An exposed β-strand edge beside a helix rich in charged residues poses a problem of exchange: a binder must displace water from backbone and side chains and offer suitable partners in return. Here that surface belongs to a nucleoid-associated protein of the YbaB/EbfC family from Mycobacteriales, and the binder is a nanobody.

Target sequence: MLAEVDEQREQLRAAAQELNSATVEVTSTDRLVRVVVNARGMLTDLHIDPLALRRHRADQLATLIRNLVERADGELTSRRNQLVTAIVQDQGPHLRDLD

Starting nanobody: EVQLVESGGGLVQPGGSLRLSCAASGRITSDDSMAWYRQAPGKGRELVAGISSGGSTNYADSVKGRFTISRDNAKNTLYLQMNSLRPEDTAVYYCVALLPLPPGLRPNTIRIQDYWGQGTLVTVSS

In silico complex, binder last:
């Protein structure tokens, strides 16, 4: 019991540390646009296939990119919130939920 | 393999209500992030409501207080309850899911693929 709780807490701390330095890469459904967002919510990489430029007006493409960035940042935020909830309230979740 | 099927769209008068459903199948589980997007004629796709893997919800300002996103884990179905509908809500509504991809070359990177359903049309008109 105590050895399992200590191991679980150590795993949660390591997962939190990894999330603070993690990035999230989100690829659009048609695979023409890809964004990379860091742990502070900054866009650090953007790939736009030339076909996306032919299929979208500039405003549509800008909205698509903003949505991908929002989804990437939201995913990282959600994973952090799961860790915070586990630490504050009770036994932490299994680390597979943080992958 | 991954399938998202929207239903529940239709014609409704202003002030009315609709409930959209999105049946998810394949590798989508209750732990995956899901959302509703909409596309009005001549406009881009915009976020309406999202539900994260942790269960947190978020809403566009234009729908707060009127729309509610929810998930039925037993049925693997995402819902959007739309109340107090306005003509501006007329759009094709899409169900979206975020699924993990295998690790790539970039270290410490969570990789995700968007999946979109076919959409269901909502028309709010007198």
């Amino acid at each position: 019991m105590l050895a399992e709780v200590d191991e679980q807490r150590e795993q949660l701390r390591a997962a939190a540390q990894e999330l603070n330095s993690a990035t999230v890469e989100v690829t659009s459904t048609d695979r023409l646009v890809r964004v990379v967002v860091n742990a502070r919510g900054m866009l650090t990489d953007l790939h736009i296939d030339p076909l996306a430029l032919r299929r979208h007006r500039a405003d549509q493409l800008a909205t698509l990119i903003r949505n991908l960035v929002e989804r990437a940042d939201g995913e990282l935020t959600s994973r952090r919130n799961q860790l915070v909830t586990a630490i504050v309230q009770d036994q932490g979740p299994h680390l597979r939920d943080l992958d | 393999e991954v399938q998202l099927v929207e239903s529940g769209g239709g014609l409704v008068q202003p002030g009315g209500s609709l409930r959209l459903s999105c049946a998810a199948s394949g590798r989508i589980t209750s732990d995956d992030s899901m959302a509703w997007y909409r596309q009005a004629p001549g406009k881009g796709r915009e976020l309406v409501a999202g539900i994260s893997s942790g269960g947190s919800t978020n809403y566009a300002d234009s729908v707060k207080g009127r729309f509610t996103i929810s998930r039925d884990n037993a049925k693997n179905t995402l819902y959007l309850q739309m109340n107090s509908l306005r003509p501006e809500d007329t759009a094709v509504y899409y169900c979206v899911a975020l699924l993990p991809l295998p690790p790539g070359l970039r270290p410490n990177t969570i990789r995700i693929q968007d999946y979109w359903g076919q959409g269901t049309l909502v028309t709010v008109s007198s």

All structures, and all gains, losses and neutral effects, are computed rather than measured. Numbering is sequential along each chain. Each variant is compared with the baseline, the best design so far. At the start, the nanobody's CDR3 loop pairs with the target strand from Thr23 to Thr27.

The modeled complex suggests that mutating CDR3 isoleucine 110 to lysine greatly loosens binding. Ile110 makes backbone hydrogen bonds to target Thr23 and Glu25 while its side chain rests against Val24 and Arg79. Lysine yields no reliable pose, plausibly because it brings a positive charge between a nonpolar side chain and an arginine.

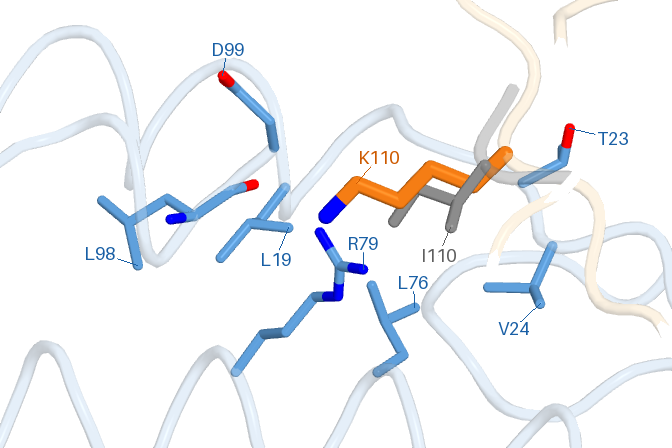
Isoleucine 110 (gray) to lysine (orange), overlaid on the earlier pose, with target residues including Val24 and Arg79 in blue. Throughout, dashed lines are the polar contacts of just the one model drawn; the text counts only contacts that most of the models share.

According to the model, changing CDR3 tyrosine 115 to histidine likely enhances binding, and this variant becomes the baseline. Either ring only grazes target Thr29, so local contacts do not explain the gain. The benefit may be indirect: binder Tyr37 gains a hydrogen bond to target Glu70, and binder Ile112 settles against target Val24 and Val26.

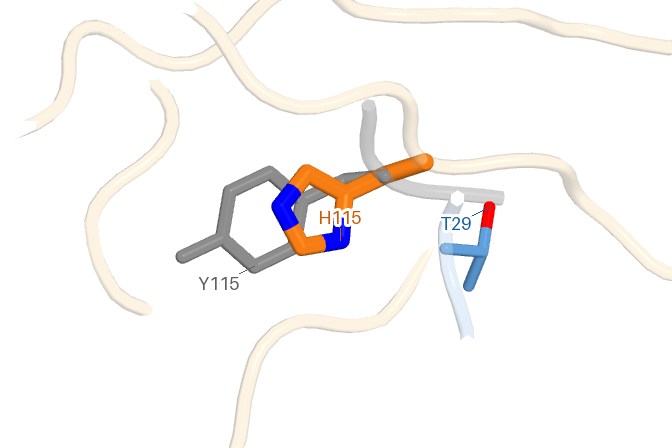
Tyrosine 115 to histidine, with target Thr29.

For CDR3 aspartate 114 to isoleucine, the predicted effect on binding is strongly unfavorable. Asp114 bonds through its backbone to target Thr27 and Thr29, lies against Leu68 and Arg71, and forms a salt bridge with that arginine. With isoleucine the model cannot place the nanobody confidently. A branched hydrocarbon may be a poor substitute for a carboxylate beside a positive charge.

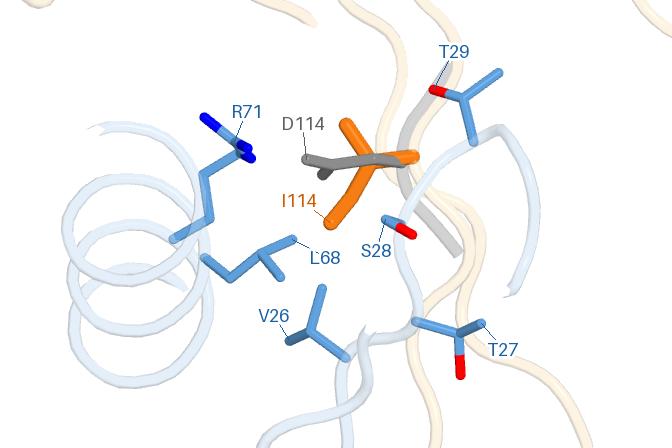
Aspartate 114 to isoleucine, overlaid on the earlier pose, with target Thr27, Leu68 and Arg71.

As a result of mutating CDR3 isoleucine 112 to leucine, predicted affinity rises, and the mutation is kept. Both residues pair with the backbone of target Glu25 and Thr27 and touch Glu75. Leucine gives up contact with target Val24 and Val26, while binder Leu98 now reaches Val26. Moving the side-chain branch outward may let neighboring residues fit together better.

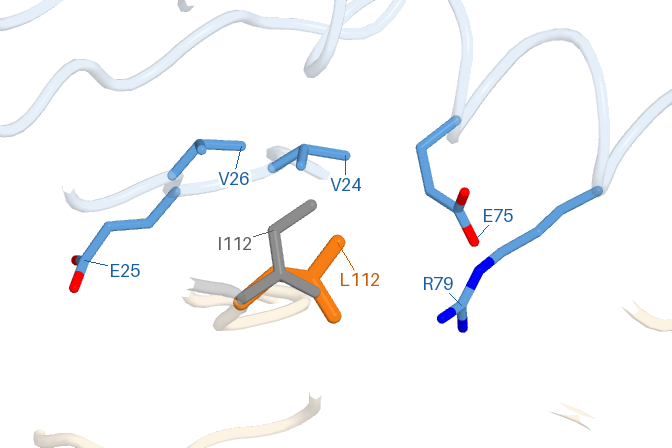
Isoleucine 112 to leucine, with target Val24, Val26 and Glu75.

The variant changing CDR3 arginine 111 to histidine is expected to bind about as well as the baseline. Arginine lies along target Glu25 and forms a salt bridge with it, whereas histidine offers a hydrogen bond. Elsewhere, binder Thr109 meets target Val24, and binder Ser53 loses its hydrogen bond to target Gln82. A polar partner for Glu25 appears sufficient, and Arg111 stays.

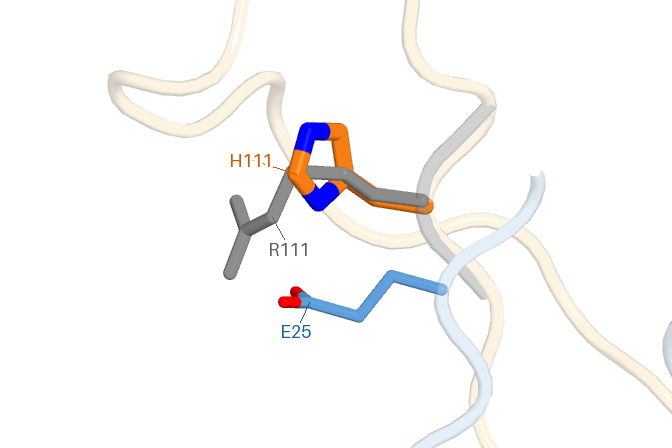
Arginine 111 to histidine, with target Glu25.

Put simply, isoleucine 110 to leucine leaves the modeled nanobody sticking much as before, and it is not adopted. Leucine preserves the strand pairing and the contact with target Val24 but loses Arg79. In CDR2, Ser53 trades target Gln82 for Glu75, and the Gly54 backbone bonds to target Ser78. Set beside lysine, this suggests that nonpolar character matters more here than exact shape.

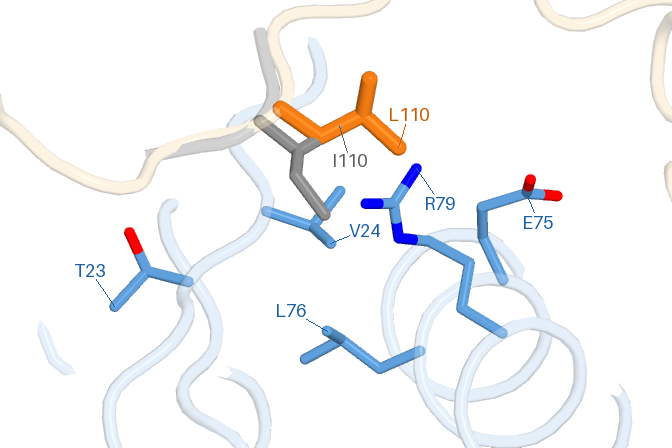
Isoleucine 110 to leucine, with target Val24, Leu76 and Arg79.

The modeled complex suggests that aspartate 114 to glutamate leaves binding essentially unchanged, so aspartate remains. The longer acid retains the salt bridge to target Arg71 and backbone bonds to Thr27 and Thr29, while leaning on Leu68 instead of Arg71. Some other contacts lapse, including that of binder Leu98 with target Val26, at no evident net cost.

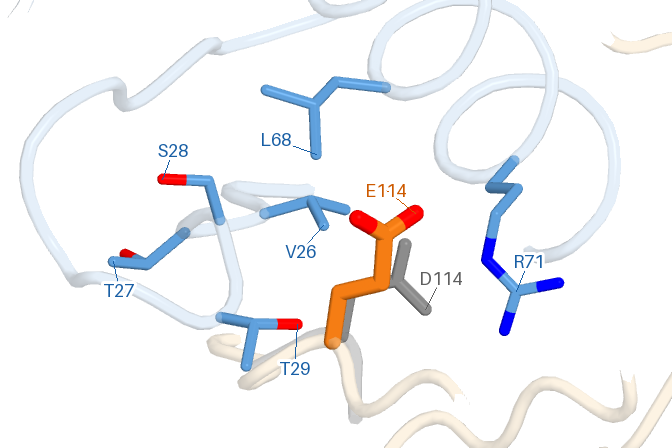
Aspartate 114 to glutamate, with target Thr29, Leu68 and Arg71.

From what the model says, CDR3 threonine 109 to serine likely has no effect on binding. Both side chains carry a hydroxyl, and both residues hydrogen-bond to target Thr23. The methyl group of threonine therefore seems to contribute little, and the baseline stands.

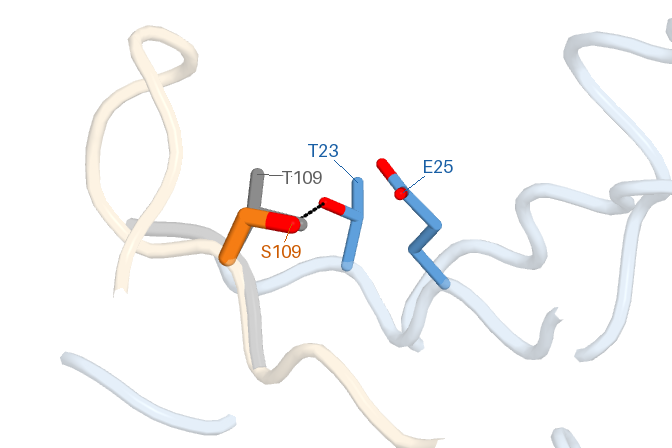
Threonine 109 to serine, with target Thr23 and Glu25.

For CDR2 glycine 54 to histidine, the computed effect on binding is neutral. Glycine scarcely reaches target Gln82. The histidine ring rests against it, but neighboring binder Ser53 loses its hydrogen bond to the same glutamine. The changes may cancel, and glycine is retained.

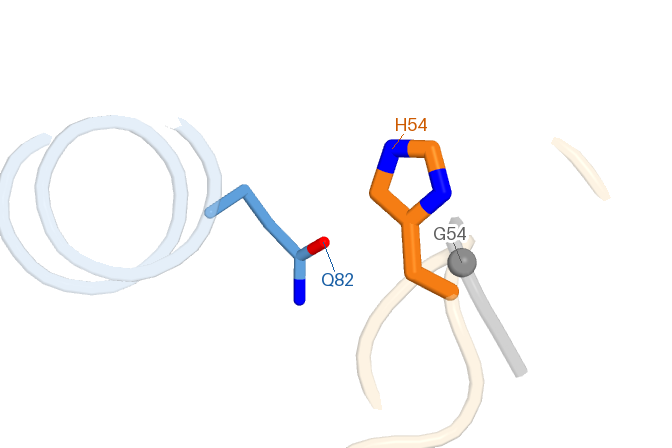
Glycine 54 to histidine, with target Gln82.

With the mutation of CDR2 serine 52 to glycine, predicted affinity is gained, giving a new baseline. Serine only brushes target Ser78 and Gln82, and glycine brushes Ser78 alone, so no new contact accounts for the result. Glycine might relax the loop or remove a poorly satisfied hydroxyl, but both ideas are conjecture.

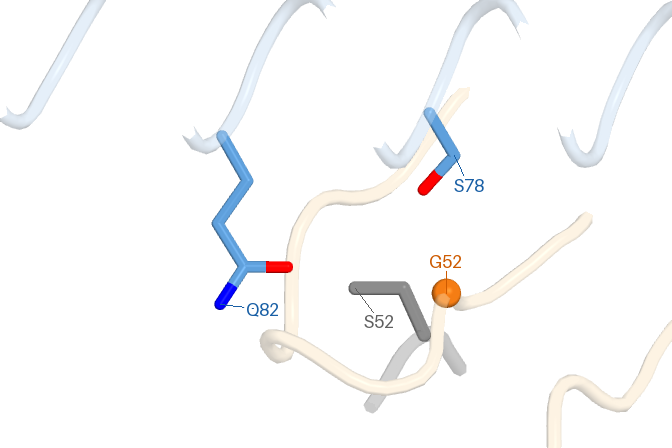
Serine 52 to glycine, with target Ser78 and Gln82.

On this baseline, the isoleucine 110 to lysine variant is predicted to bind far less avidly. Isoleucine still pairs with the target strand and lies against Val24 and Arg79, and lysine again gives no dependable complex. Improvements elsewhere apparently cannot pay for a charge at this position.

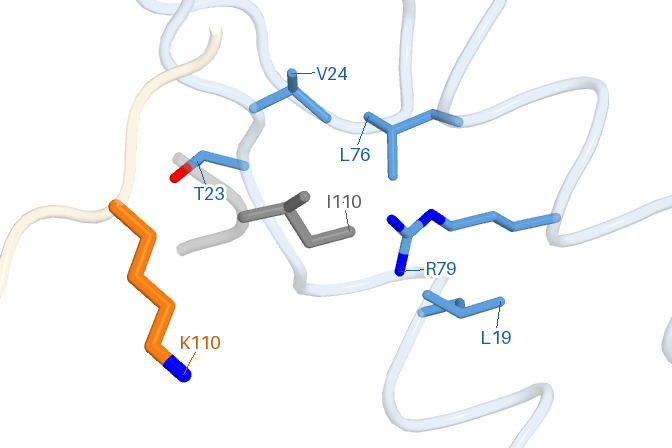
Isoleucine 110 to lysine, overlaid on the earlier pose, with target Leu19, Val24, Leu76 and Arg79.

In plain terms, CDR3 arginine 106 to asparagine leaves the nanobody holding on about as tightly in the model. Arginine touches target Val36 and forms a salt bridge with Asp45, while the shorter, neutral asparagine finds no lasting partner. Binder Asn108 also loses its contacts with target Ser21 and Ala22. These interactions seem dispensable, although the baseline keeps arginine.

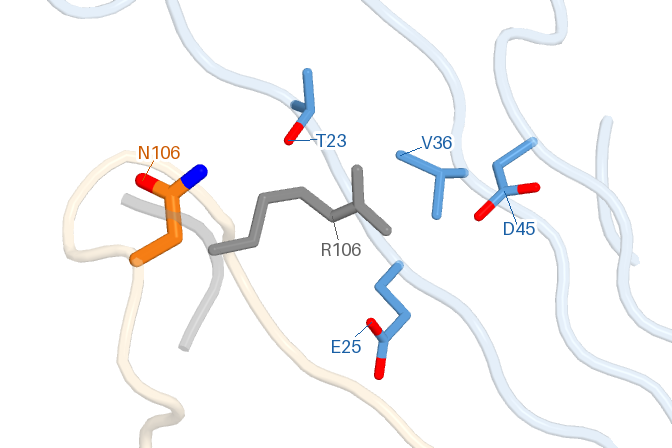
Arginine 106 to asparagine, with target Val36 and Asp45.

Modeling suggests that CDR3 leucine 98 to arginine loosens binding severely. Leucine sits against target Val26 and Arg71, whose side chain offers a hydrocarbon stem as well as a charged tip. The variant has no trustworthy pose. A second arginine would probably crowd this space and repel the first.

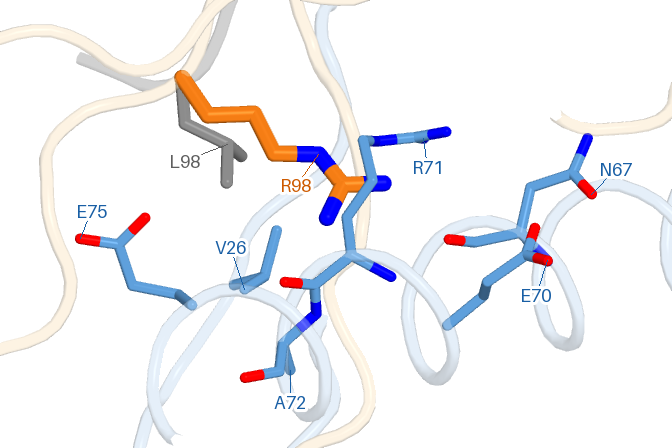
Leucine 98 to arginine, overlaid on the earlier pose, with target Val26, Arg71 and Glu75.

By the model's account, aspartate 114 to valine likely diminishes binding sharply. Aspartate supplies backbone bonds to target Thr27 and Thr29 and the salt bridge to Arg71, whereas valine leaves the binding geometry unresolved. Like isoleucine, valine is nonpolar and branched next to the backbone, so lost charge, awkward shape or both could be responsible.

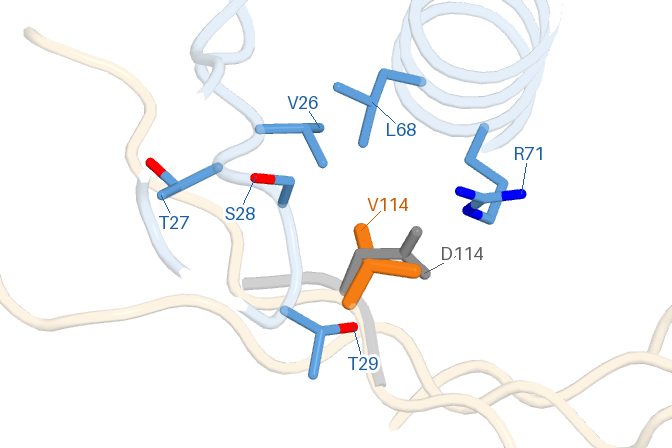
Aspartate 114 to valine, overlaid on the earlier pose, with target Thr27, Leu68 and Arg71.

For leucine 98 to tyrosine, the predicted effect is unfavorable for binding, and leucine stays. Tyrosine touches target Arg71 but loses Val26. Binder Tyr37 and Asp114 no longer nestle against Arg71, and Asp114 also leaves target Leu68. The larger ring seems to disturb this cluster by more than new contacts elsewhere, with target Thr29 and Glu75, can repay.

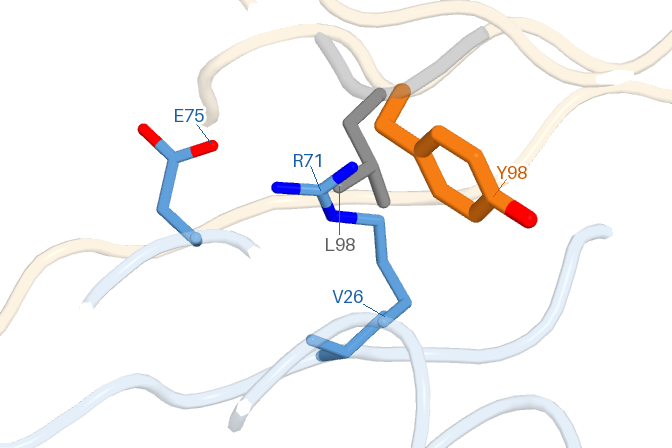
Leucine 98 to tyrosine, with target Val26, Arg71 and Glu75.

When aspartate 114 to glutamate is made on the present baseline, computed affinity is neither gained nor lost, and aspartate is kept. Glutamate maintains the backbone bonds to target Thr27 and Thr29 and touches Ser28 and Leu68, but this time forms no salt bridge with Arg71. Loss of that bridge alone is thus unlikely to explain the isoleucine and valine results.

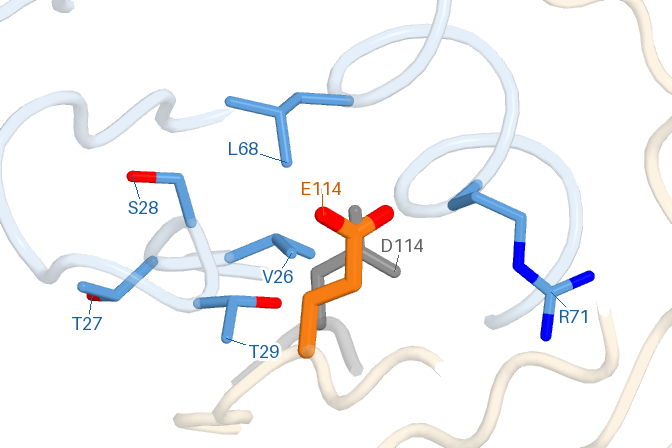
Aspartate 114 to glutamate, with target Ser28, Leu68 and Arg71.

Put simply, threonine 109 to histidine is predicted to leave the nanobody sticking just as before, and it is not carried forward. Histidine keeps the hydrogen bond to target Thr23, adds one to Glu25 and lies against Glu25 and Val36. Meanwhile binder Arg106 loses target Val36 and Asp45, so the ring may merely replace its neighbor's contribution.

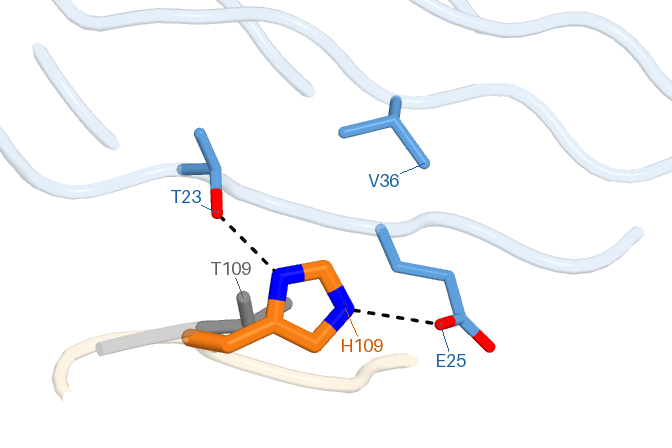
Threonine 109 to histidine, with target Thr23, Glu25 and Val36.

The best design combines tyrosine 115 to histidine, isoleucine 112 to leucine and serine 52 to glycine. It is predicted to bind far better than the starting nanobody, with a confidently modeled interface.

Final sequence: EVQLVESGGGLVQPGGSLRLSCAASGRITSDDSMAWYRQAPGKGRELVAGIGSGGSTNYADSVKGRFTISRDNAKNTLYLQMNSLRPEDTAVYYCVALLPLPPGLRPNTIRLQDHWGQGTLVTVSS

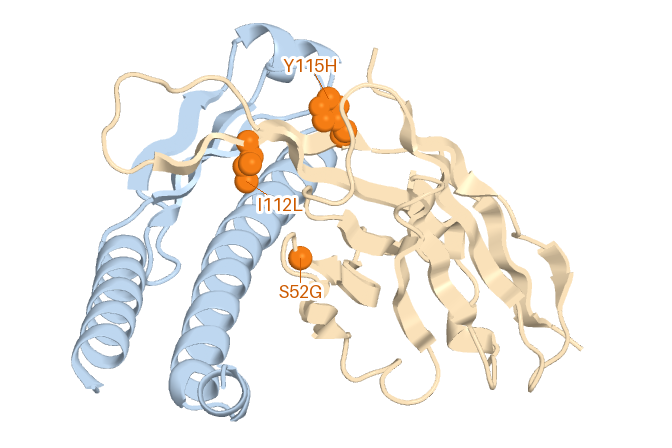
The whole final complex, with the target pale blue, the nanobody pale orange and the side chains that differ from the start as orange spheres.

The predictions favor a binder whose CDR3 backbone, at positions 108, 110, 112 and 114, pairs with target Thr23, Glu25 and Thr27. Position 110 suits isoleucine or leucine against target Val24, and position 112 prefers leucine to isoleucine. Position 114 suits either acid. Leucine at 98 spans target Val26 and Arg71, joining binder Tyr37, Val96, Asp114 and Trp116 around that arginine.

At the margins, the models prefer glycine at binder position 52 and histidine at 115, although neither makes much contact, and they tolerate the polar replacements tried at 54, 106, 109 and 111. They disfavor a positive charge at 98 or 110, a bulky tyrosine at 98, and a nonpolar, β-branched side chain at 114.